# Design review: a minibinder for bacterial Endonuclease V

Target, bacterial Endonuclease V: MIAAVDVHYFGEVAQAALVAFADWTSDEALLEGIQRVDRVAPYVPGEFFRRELPCVLPLIEAVKPEVVIVDGYVWLGAQPGLGAHLHNMLARRGHTCAVVGAAKTPFKGTQAVEVRRGQRKGRRGPSPRPLYVTSVGMDPTAAAQAVASMAGPWRIPLLLRRVDELTRMKRGDRARSAAVSD

Starting binder, 64 residues: MIPLEFVVIVYGNRFPTTAENAAELVDKIDKLKKDPKYLSKSKKEQKKELIAFVKKVMKELRAR

Co-folded model of the target and the binder:
Amino acid sequence: MIAAVDVHYFGEVAQAALVAFADWTSDEALLEGIQRVDRVAPYVPGEFFRRELPCVLPLIEAVKPEVVIVDGYVWLGAQPGLGAHLHNMLARRGHTCAVVGAAKTPFKGTQAVEVRRGQRKGRRGPSPRPLYVTSVGMDPTAAAQAVASMAGPWRIPLLLRRVDELTRMKRGDRARSAAVSD
Amino acid sequence: MIPLEFVVIVYGNRFPTTAENAAELVDKIDKLKKDPKYLSKSKKEQKKELIAFVKKVMKELRAR
Repeated sequence: MIAAVDVHYFGEVAQAALVAFADWTSDEALLEGIQRVDRVAPYVPGEFFRRELPCVLPLIEAVKPEVVIVDGYVWLGAQPGLGAHLHNMLARRGHTCAVVGAAKTPFKGTQAVEVRRGQRKGRRGPSPRPLYVTSVGMDPTAAAQAVASMAGPWRIPLLLRRVDELTRMKRGDRARSAAVSD
Repeated sequence: MIPLEFVVIVYGNRFPTTAENAAELVDKIDKLKKDPKYLSKSKKEQKKELIAFVKKVMKELRAR
């Protein structure tokens, strides 16, 4: 199982989300998870992971995916980024999984694999703005190829857009989204 | 503590579920995907089998 996670902050409250799918090319999630966090850790410059990782950890541990995708870098130059901190934290808690970072902006000095995806409206070929793929526990070239293969016609894969949408989803919208016919 | 909210999706149909049931479903899917018989199938056949498997597992979990 592959899972994407993300967090959106509403002042002192956060909403974490998880989208899980069986294959890199899946066009529909099999599982979606949401957790609201009432008390967010203070922001510490240079240590943003201390704020974000506690928000996503309960969702990841509940699912125990083989691969986790984050919006950001595994490595920031020679230093651990969000993804490397996540990988280390999960390993200390007895869960080893690959972590793939799919960052939207460049970071100087980081060897990310550039992935160009999507068709811009009214243009031919992929967007000129790449995704910047880093990884730990998975070969970076294989991780980039996997991200490139993800479903959707946009620069950002369909299921990565879905997890961002879930982090922003209001309580009333969540109730409608959770309503299910048999 | 605010509860974790999970939803299973099958052909666009959405089924609220518990964290416990979600974890068991994920484990069973991961085992299915390692089965050589499943791995030998076409992508279309894998998708069809996976969806049928998820429906079966969710029916069993709801019966407990």

The site centered on an exposed target strand, Leu30 to Gln35, with which the binder's strand 1 paired. Beside it, the target's Leu31 and the helix residues Pro58, Leu59, Ala62 and Val63 formed a nonpolar patch. The binder also reached the target's N-terminus and, near the other end of the chain, Arg174 and Ser177. All structures and outcomes here were computed, with each change judged from a predicted interface and nothing measured.

## Helix 1 and strand 1

With binder aspartate 30 changed to leucine, the predicted hold on the target tightened. In helix 1, the aspartate had hydrogen-bonded to the backbone of the target's Met1 but lay near the like charge of Glu66. Leucine rested instead against the target's Ala22 and Leu30. Trading a repelled charge for nonpolar contact probably outweighed the lost bond. This variant became the working design.

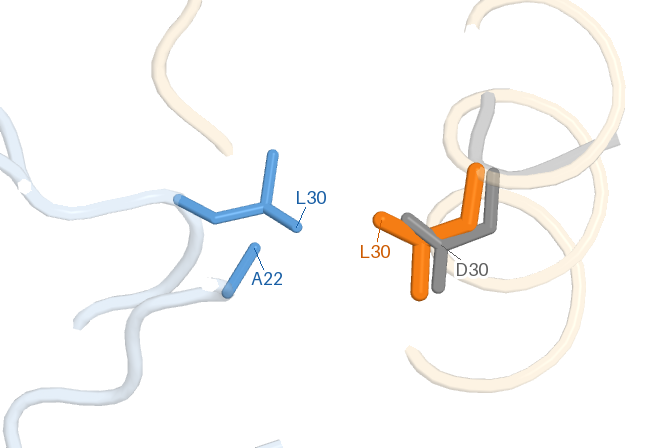
Binder aspartate 30 to leucine near target Ala22 and Leu30, with the old side chain gray, the new one orange and target residues blue. Dashes in these pictures mark polar contacts in a single prediction; only those that persist from model to model count as bonds in the text.

The variant changing valine 10 to glutamate and lysine 33 to methionine had a tighter predicted grip. Loop residue Val10 had only grazed the target, and Glu10 made no lasting contact. In helix 1, Met33 met the target's Ala22, where lysine had by then lost touch. The binder's Ile9 also gained contact with target Leu30 and Leu31. Added nonpolar contact may have helped, but neither change could be credited alone. Both were carried forward.

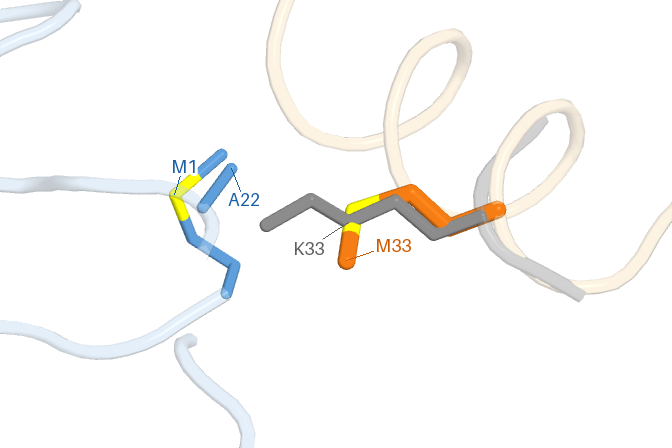
Binder lysine 33 to methionine, with target Met1 and Ala22.

With glutamate 5 changed to tyrosine and valine 26 to phenylalanine, the binder was expected to bind far less tightly. In strand 1, Glu5 had paired backbones with the target's Ile34 and formed a salt bridge with Arg174. Tyrosine gave up both for the patch around Leu31 and Leu59, and the binder moved. Phe26 added target Leu31 to valine's contacts in helix 1. The new nonpolar contacts apparently could not repay the disturbed pairing, and the changes were dropped.

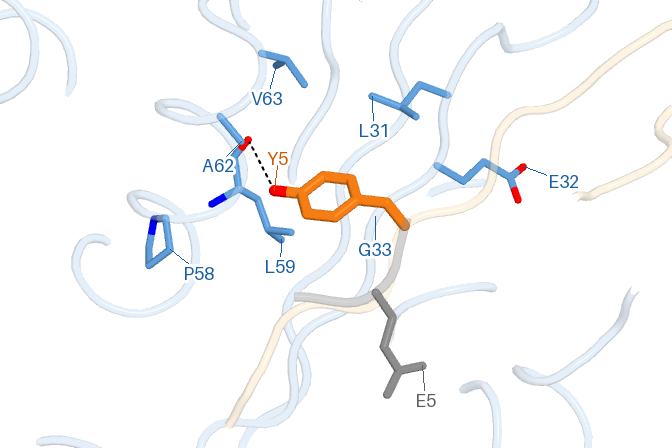
Binder glutamate 5 to tyrosine among target Leu31 to Gly33, Pro58, Leu59, Ala62 and Val63.

Changing asparagine 13 to isoleucine and leucine 30 to phenylalanine left predicted recognition much poorer than in the working design. Neither residue at 13, in strand 2, engaged the target. The binder's Leu30, which now lay against target Met1 and Glu66, kept only Glu66 as phenylalanine. The ring may have been too bulky there, though the paired changes left this uncertain. The variant was set aside.

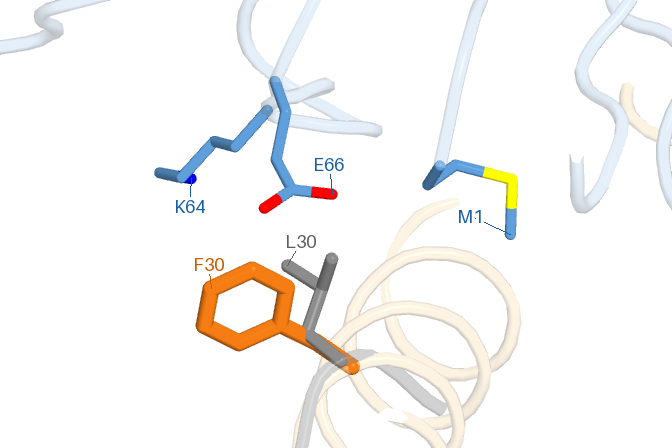
Binder leucine 30 to phenylalanine near target Met1, Lys64 and Glu66.

With glutamate 5 changed to proline and valine 7 to aspartate, the modelled hold loosened sharply. Both positions kept backbone bonds to the target strand, at Ile34 and Glu32, but the Arg174 salt bridge vanished and the binder was displaced. Proline and aspartate both suit strands poorly, and Asp7 brought a negative charge opposite the target's Glu32, so either could have contributed. Neither was kept.

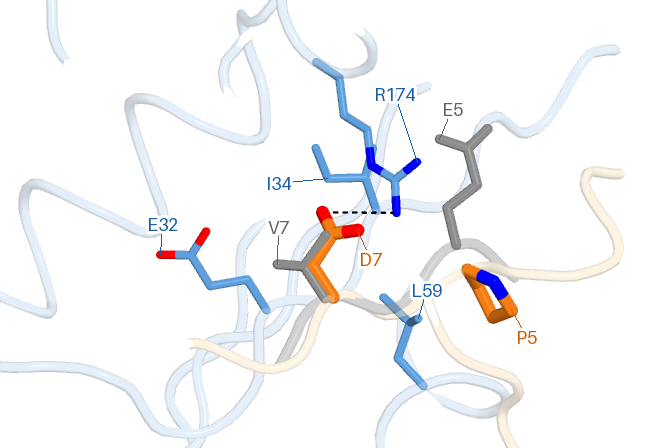
Binder glutamate 5 to proline and valine 7 to aspartate, with target Glu32, Ile34, Leu59 and Arg174.

## The loop, strand 2 and helix 3

The variant changing isoleucine 9 to proline and asparagine 13 to isoleucine had a tighter predicted grip. Proline, which has no backbone NH, lost isoleucine's backbone bond to target Leu30 but stayed against Ala29, Leu31 and Glu32. Ile13 reached Val180 in the target's C-terminal tail, and the binder settled into a new position with Gly12 paired to the backbone of target Ala178.

The gain plausibly came from strand 2 engaging that tail. Ile13 had made no such contact alongside Phe30, so its value seemed to depend on its surroundings. This became the working design.

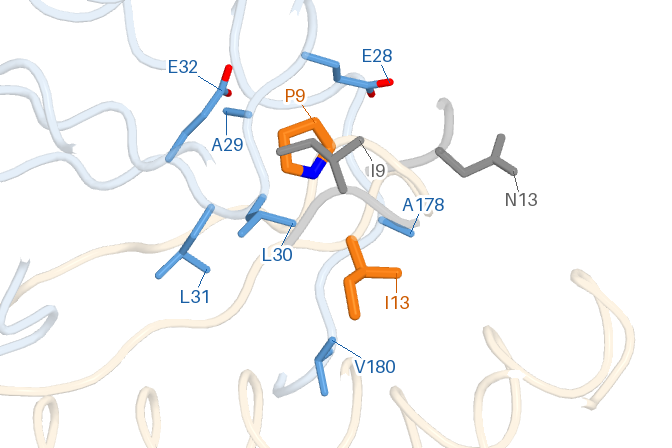
Binder isoleucine 9 to proline and asparagine 13 to isoleucine, with target Glu28 to Glu32, Ala178 and Val180.

With methionine 58 changed to lysine, the binder was expected to bind less tightly. In helix 3, methionine had only brushed the target's Ser181, whereas lysine bonded to the Val180 backbone and formed a salt bridge with Asp182. Meanwhile the binder's Ala22 and Ala23 left target Ala62. Exposed polar contacts at a chain end may be worth little, and methionine stayed.

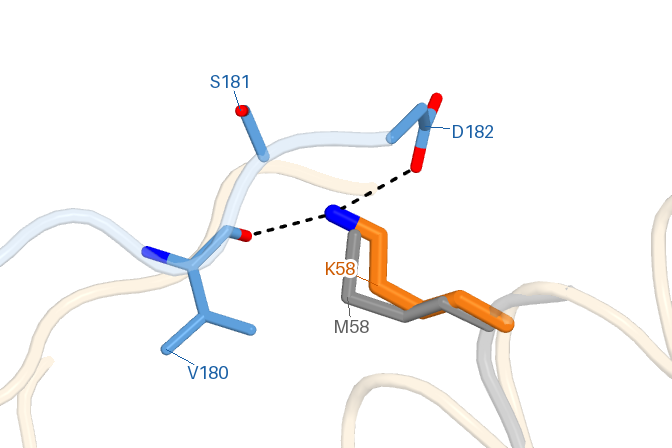
Binder methionine 58 to lysine beside target Val180, Ser181 and Asp182.

In the variant changing glutamate 5 to valine and lysine 55 to phenylalanine, predicted recognition was far poorer. Valine kept the backbone pairing with target Ile34 but could not bridge to Arg174. In helix 3, Phe55 scarcely reached target Val180, against which lysine had rested, and strand 2 lost contacts along the tail. Either change might have loosened that region, and both were discarded.

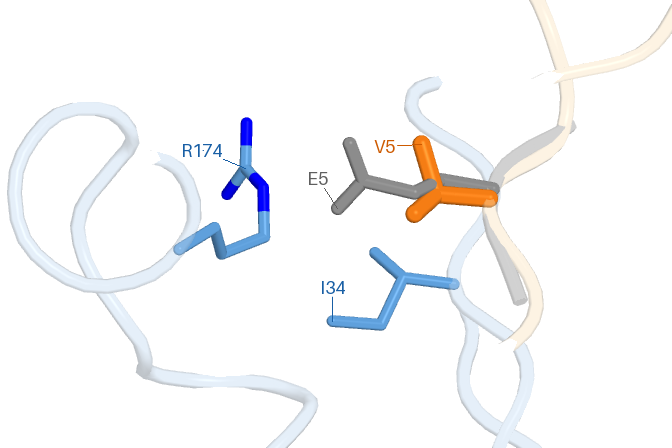
Binder glutamate 5 to valine, with target Ile34 and Arg174.

With proline 16 changed to asparagine, the predicted hold was essentially unchanged. Neither residue made a lasting target contact from this part of strand 2, which probably explained the tolerance. Small rearrangements around the binder's Ile2 and Phe6 brought no net benefit, and proline was retained.

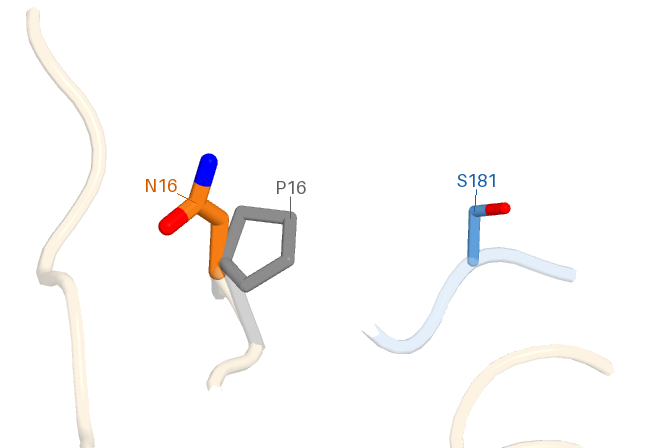
Binder proline 16 to asparagine, with target Ser181.

The variant changing valine 54 to isoleucine and methionine 58 to lysine had a modelled grip about as tight as before. Ile54 lost valine's contact with target Val180, and this time Lys58 merely skimmed Ser181, so its earlier salt bridge was not a dependable feature. The contacts did not explain why this pair fared better than lysine alone. The working design stood.

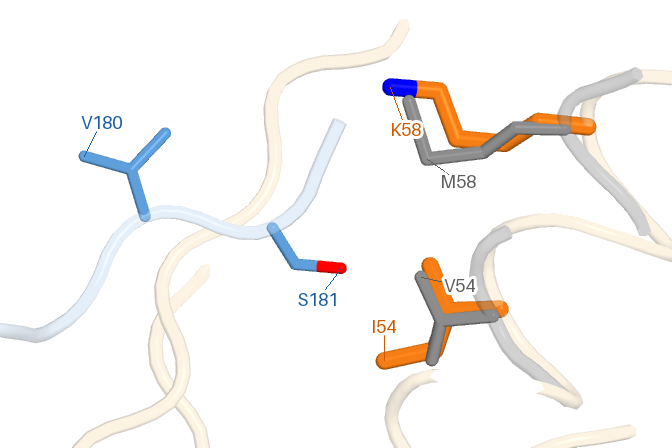
Binder valine 54 to isoleucine and methionine 58 to lysine near target Val180 and Ser181.

## Around the nonpolar patch and the tail

With phenylalanine 6 and phenylalanine 15 each changed to glutamine, the binder was expected to bind far less tightly. Phe6 had sat among the target's Leu31, Gly33, Leu59 and Ala62, while Phe15 lay just at the edge of Leu31 and Val180. The variant could not be placed reliably on the target, so its contacts were unknown. Polar amides were probably poor substitutes for these nonpolar rings, and the phenylalanines stayed.

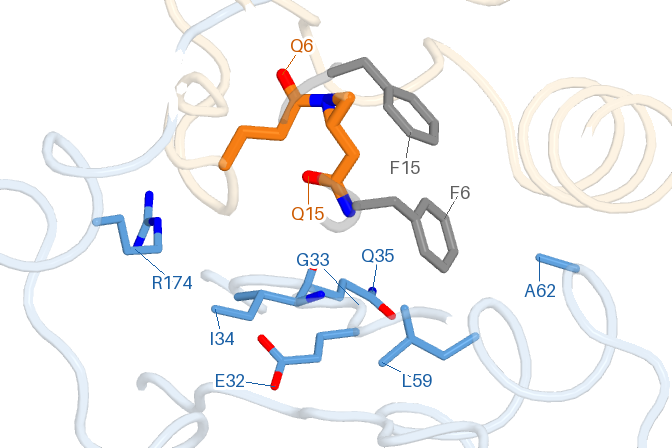
Binder phenylalanines 6 and 15 to glutamine, overlaid on the working design's pose near target Glu32 to Gln35, Leu59, Ala62 and Arg174.

Changing phenylalanine 6 to tyrosine also left predicted recognition far poorer. Again no trustworthy binding position emerged, although only a hydroxyl had been added. This suggested that the space by the target's Leu31, Gly33, Leu59 and Ala62 had no room or hydrogen-bond partner for it. The change was rejected.

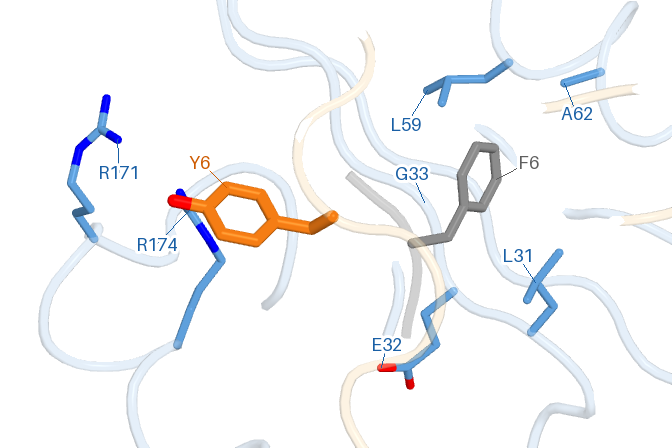
Binder phenylalanine 6 to tyrosine, overlaid on the working design's pose among target Leu31 to Gly33, Leu59, Ala62, Arg171 and Arg174.

With valine 54 changed to proline, the predicted hold loosened greatly. Contact with target Val180 disappeared, as did tail contacts from the binder's Gly12, Ile13 and Arg14. The Ile54 variant had also lost Val180 without a net penalty, so the likelier cause was proline distorting helix 3 and unsettling strand 2. Valine was kept.

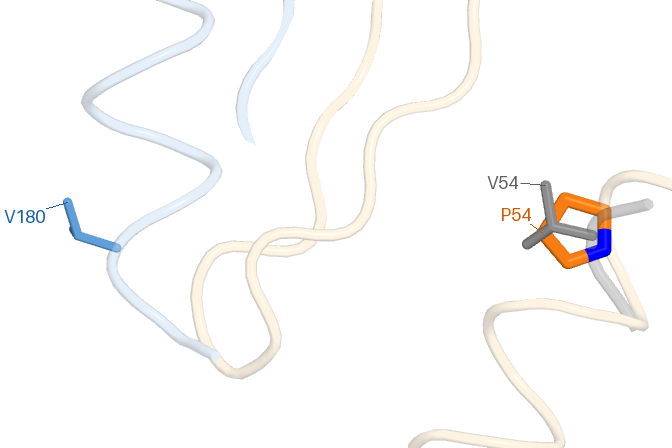
Binder valine 54 to proline, with target Val180.

The variant changing glutamate 5 to tryptophan and phenylalanine 15 to methionine had a far looser predicted grip. Tryptophan turned into the nonpolar patch, abandoning target Arg174, and Met15 made no lasting contact. The binder's Leu4 took over the pairing with target Ile34, suggesting that the strand had slipped out of register. This variant was dropped too. Every replacement of Glu5 had lost the salt bridge and fared badly, though always alongside another change.

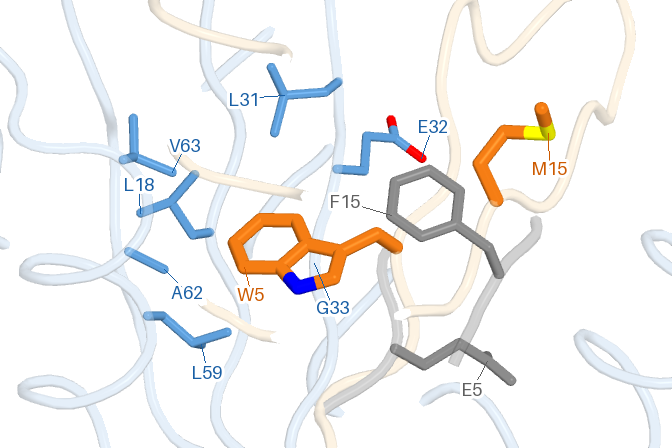
Binder glutamate 5 to tryptophan and phenylalanine 15 to methionine, with target Leu18, Leu31 to Gly33, Leu59, Ala62 and Val63.

## Side chains of the strands and helix 1

With arginine 14 changed to alanine, the binder was expected to bind less tightly. Arginine had hydrogen-bonded to the backbone of target Arg174 and Ser177 and lain along Ser177 and Ala179. Alanine preserved only the main-chain pairing with Ala178 and Val180. The long side chain thus appeared to secure the tail beyond what pairing achieved, and it was retained.

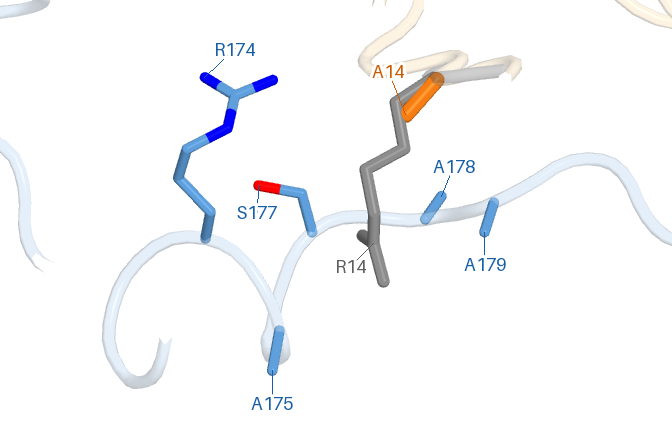
Binder arginine 14 to alanine beside target Arg174, Ala175 and Ser177 to Ala179.

In the variant changing leucine 30 to isoleucine, predicted recognition roughly equaled that of the working design. Both side chains rested against the target's Met1, and other contacts held. A medium-sized aliphatic residue seemed sufficient, whatever its branching. Leucine remained.

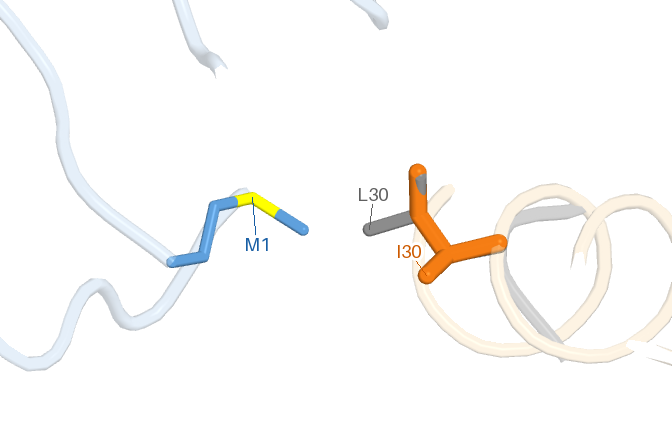
Binder leucine 30 to isoleucine against target Met1.

With phenylalanine 15 changed to tyrosine, the modelled hold loosened sharply. Tyrosine lost even the faint contact with target Leu31 and Val180, the binder shifted, and Gly12 and Arg14 lost hydrogen bonds to the tail. Since the variants with glutamine or methionine here also suffered, Phe15 may have positioned strand 2 through a close fit within the binder. It was kept.

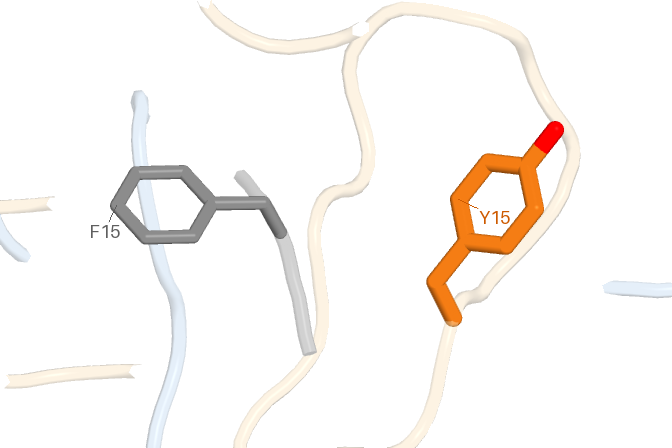
Binder phenylalanine 15 to tyrosine, with no target residue near enough to draw.

The variant changing leucine 4 to phenylalanine had a far looser predicted grip. The ring touched the same target residues, Gln35, Pro58 and Leu59, but the binder's Phe6 and Ala22 lost contact with target Ala62. The extra bulk may have propped the binder away from the helix, although the contacts only partly explained so large a loss. Leucine stayed.

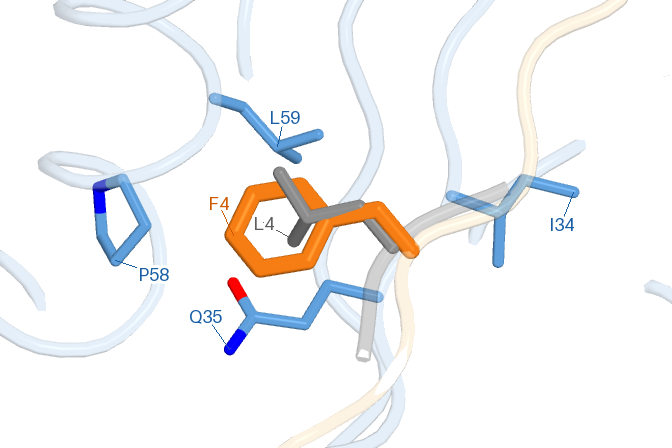
Binder leucine 4 to phenylalanine among target Ile34, Gln35, Pro58 and Leu59.

## What the target wants from a binder

The best design overall combined aspartate 30 to leucine, valine 10 to glutamate, lysine 33 to methionine, isoleucine 9 to proline and asparagine 13 to isoleucine. It had a confidently modelled interface and was predicted to bind far better than the start.

Final binder: MIPLEFVVPEYGIRFPTTAENAAELVDKILKLMKDPKYLSKSKKEQKKELIAFVKKVMKELRAR

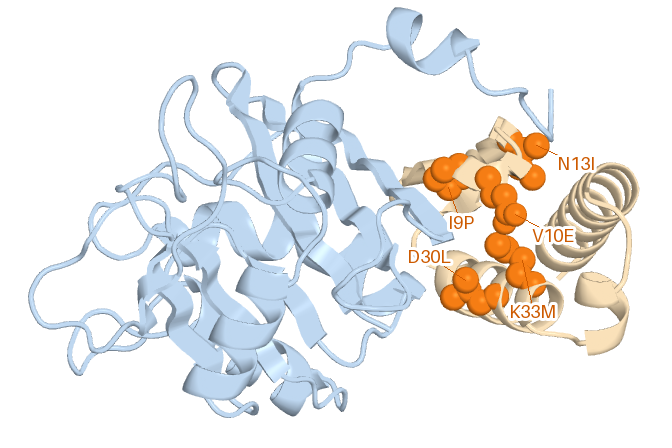
The final complex, with the target pale blue, the binder pale orange and side chains that differ from the start as orange spheres.

The predictions favored a binder that paired backbones with two stretches of the target: positions 5 and 7 with Ile34 and Glu32, and positions 12 and 14 with Ala178 and Val180. On strand 1, they favored leucine at 4 and phenylalanine at 6 over the nonpolar patch, with glutamate between them reaching target Arg174. On strand 2, they favored arginine at 14 for its bonds to the tail and phenylalanine at 15, probably as internal support. Binder Pro9 and Ile13 helped as a pair, and Ile13, Ile51, Val54 and Lys55 surrounded target Val180. Position 30 suited leucine or isoleucine better than an acid.

The predictions argued against extra bulk at binder position 4, a hydroxyl on either ring at 6 or 15, proline at 54 and, less conclusively, large aromatics at 5 or 30. Added contacts, whether a peripheral salt bridge or a broad nonpolar surface, did not pay when the existing fit was disturbed.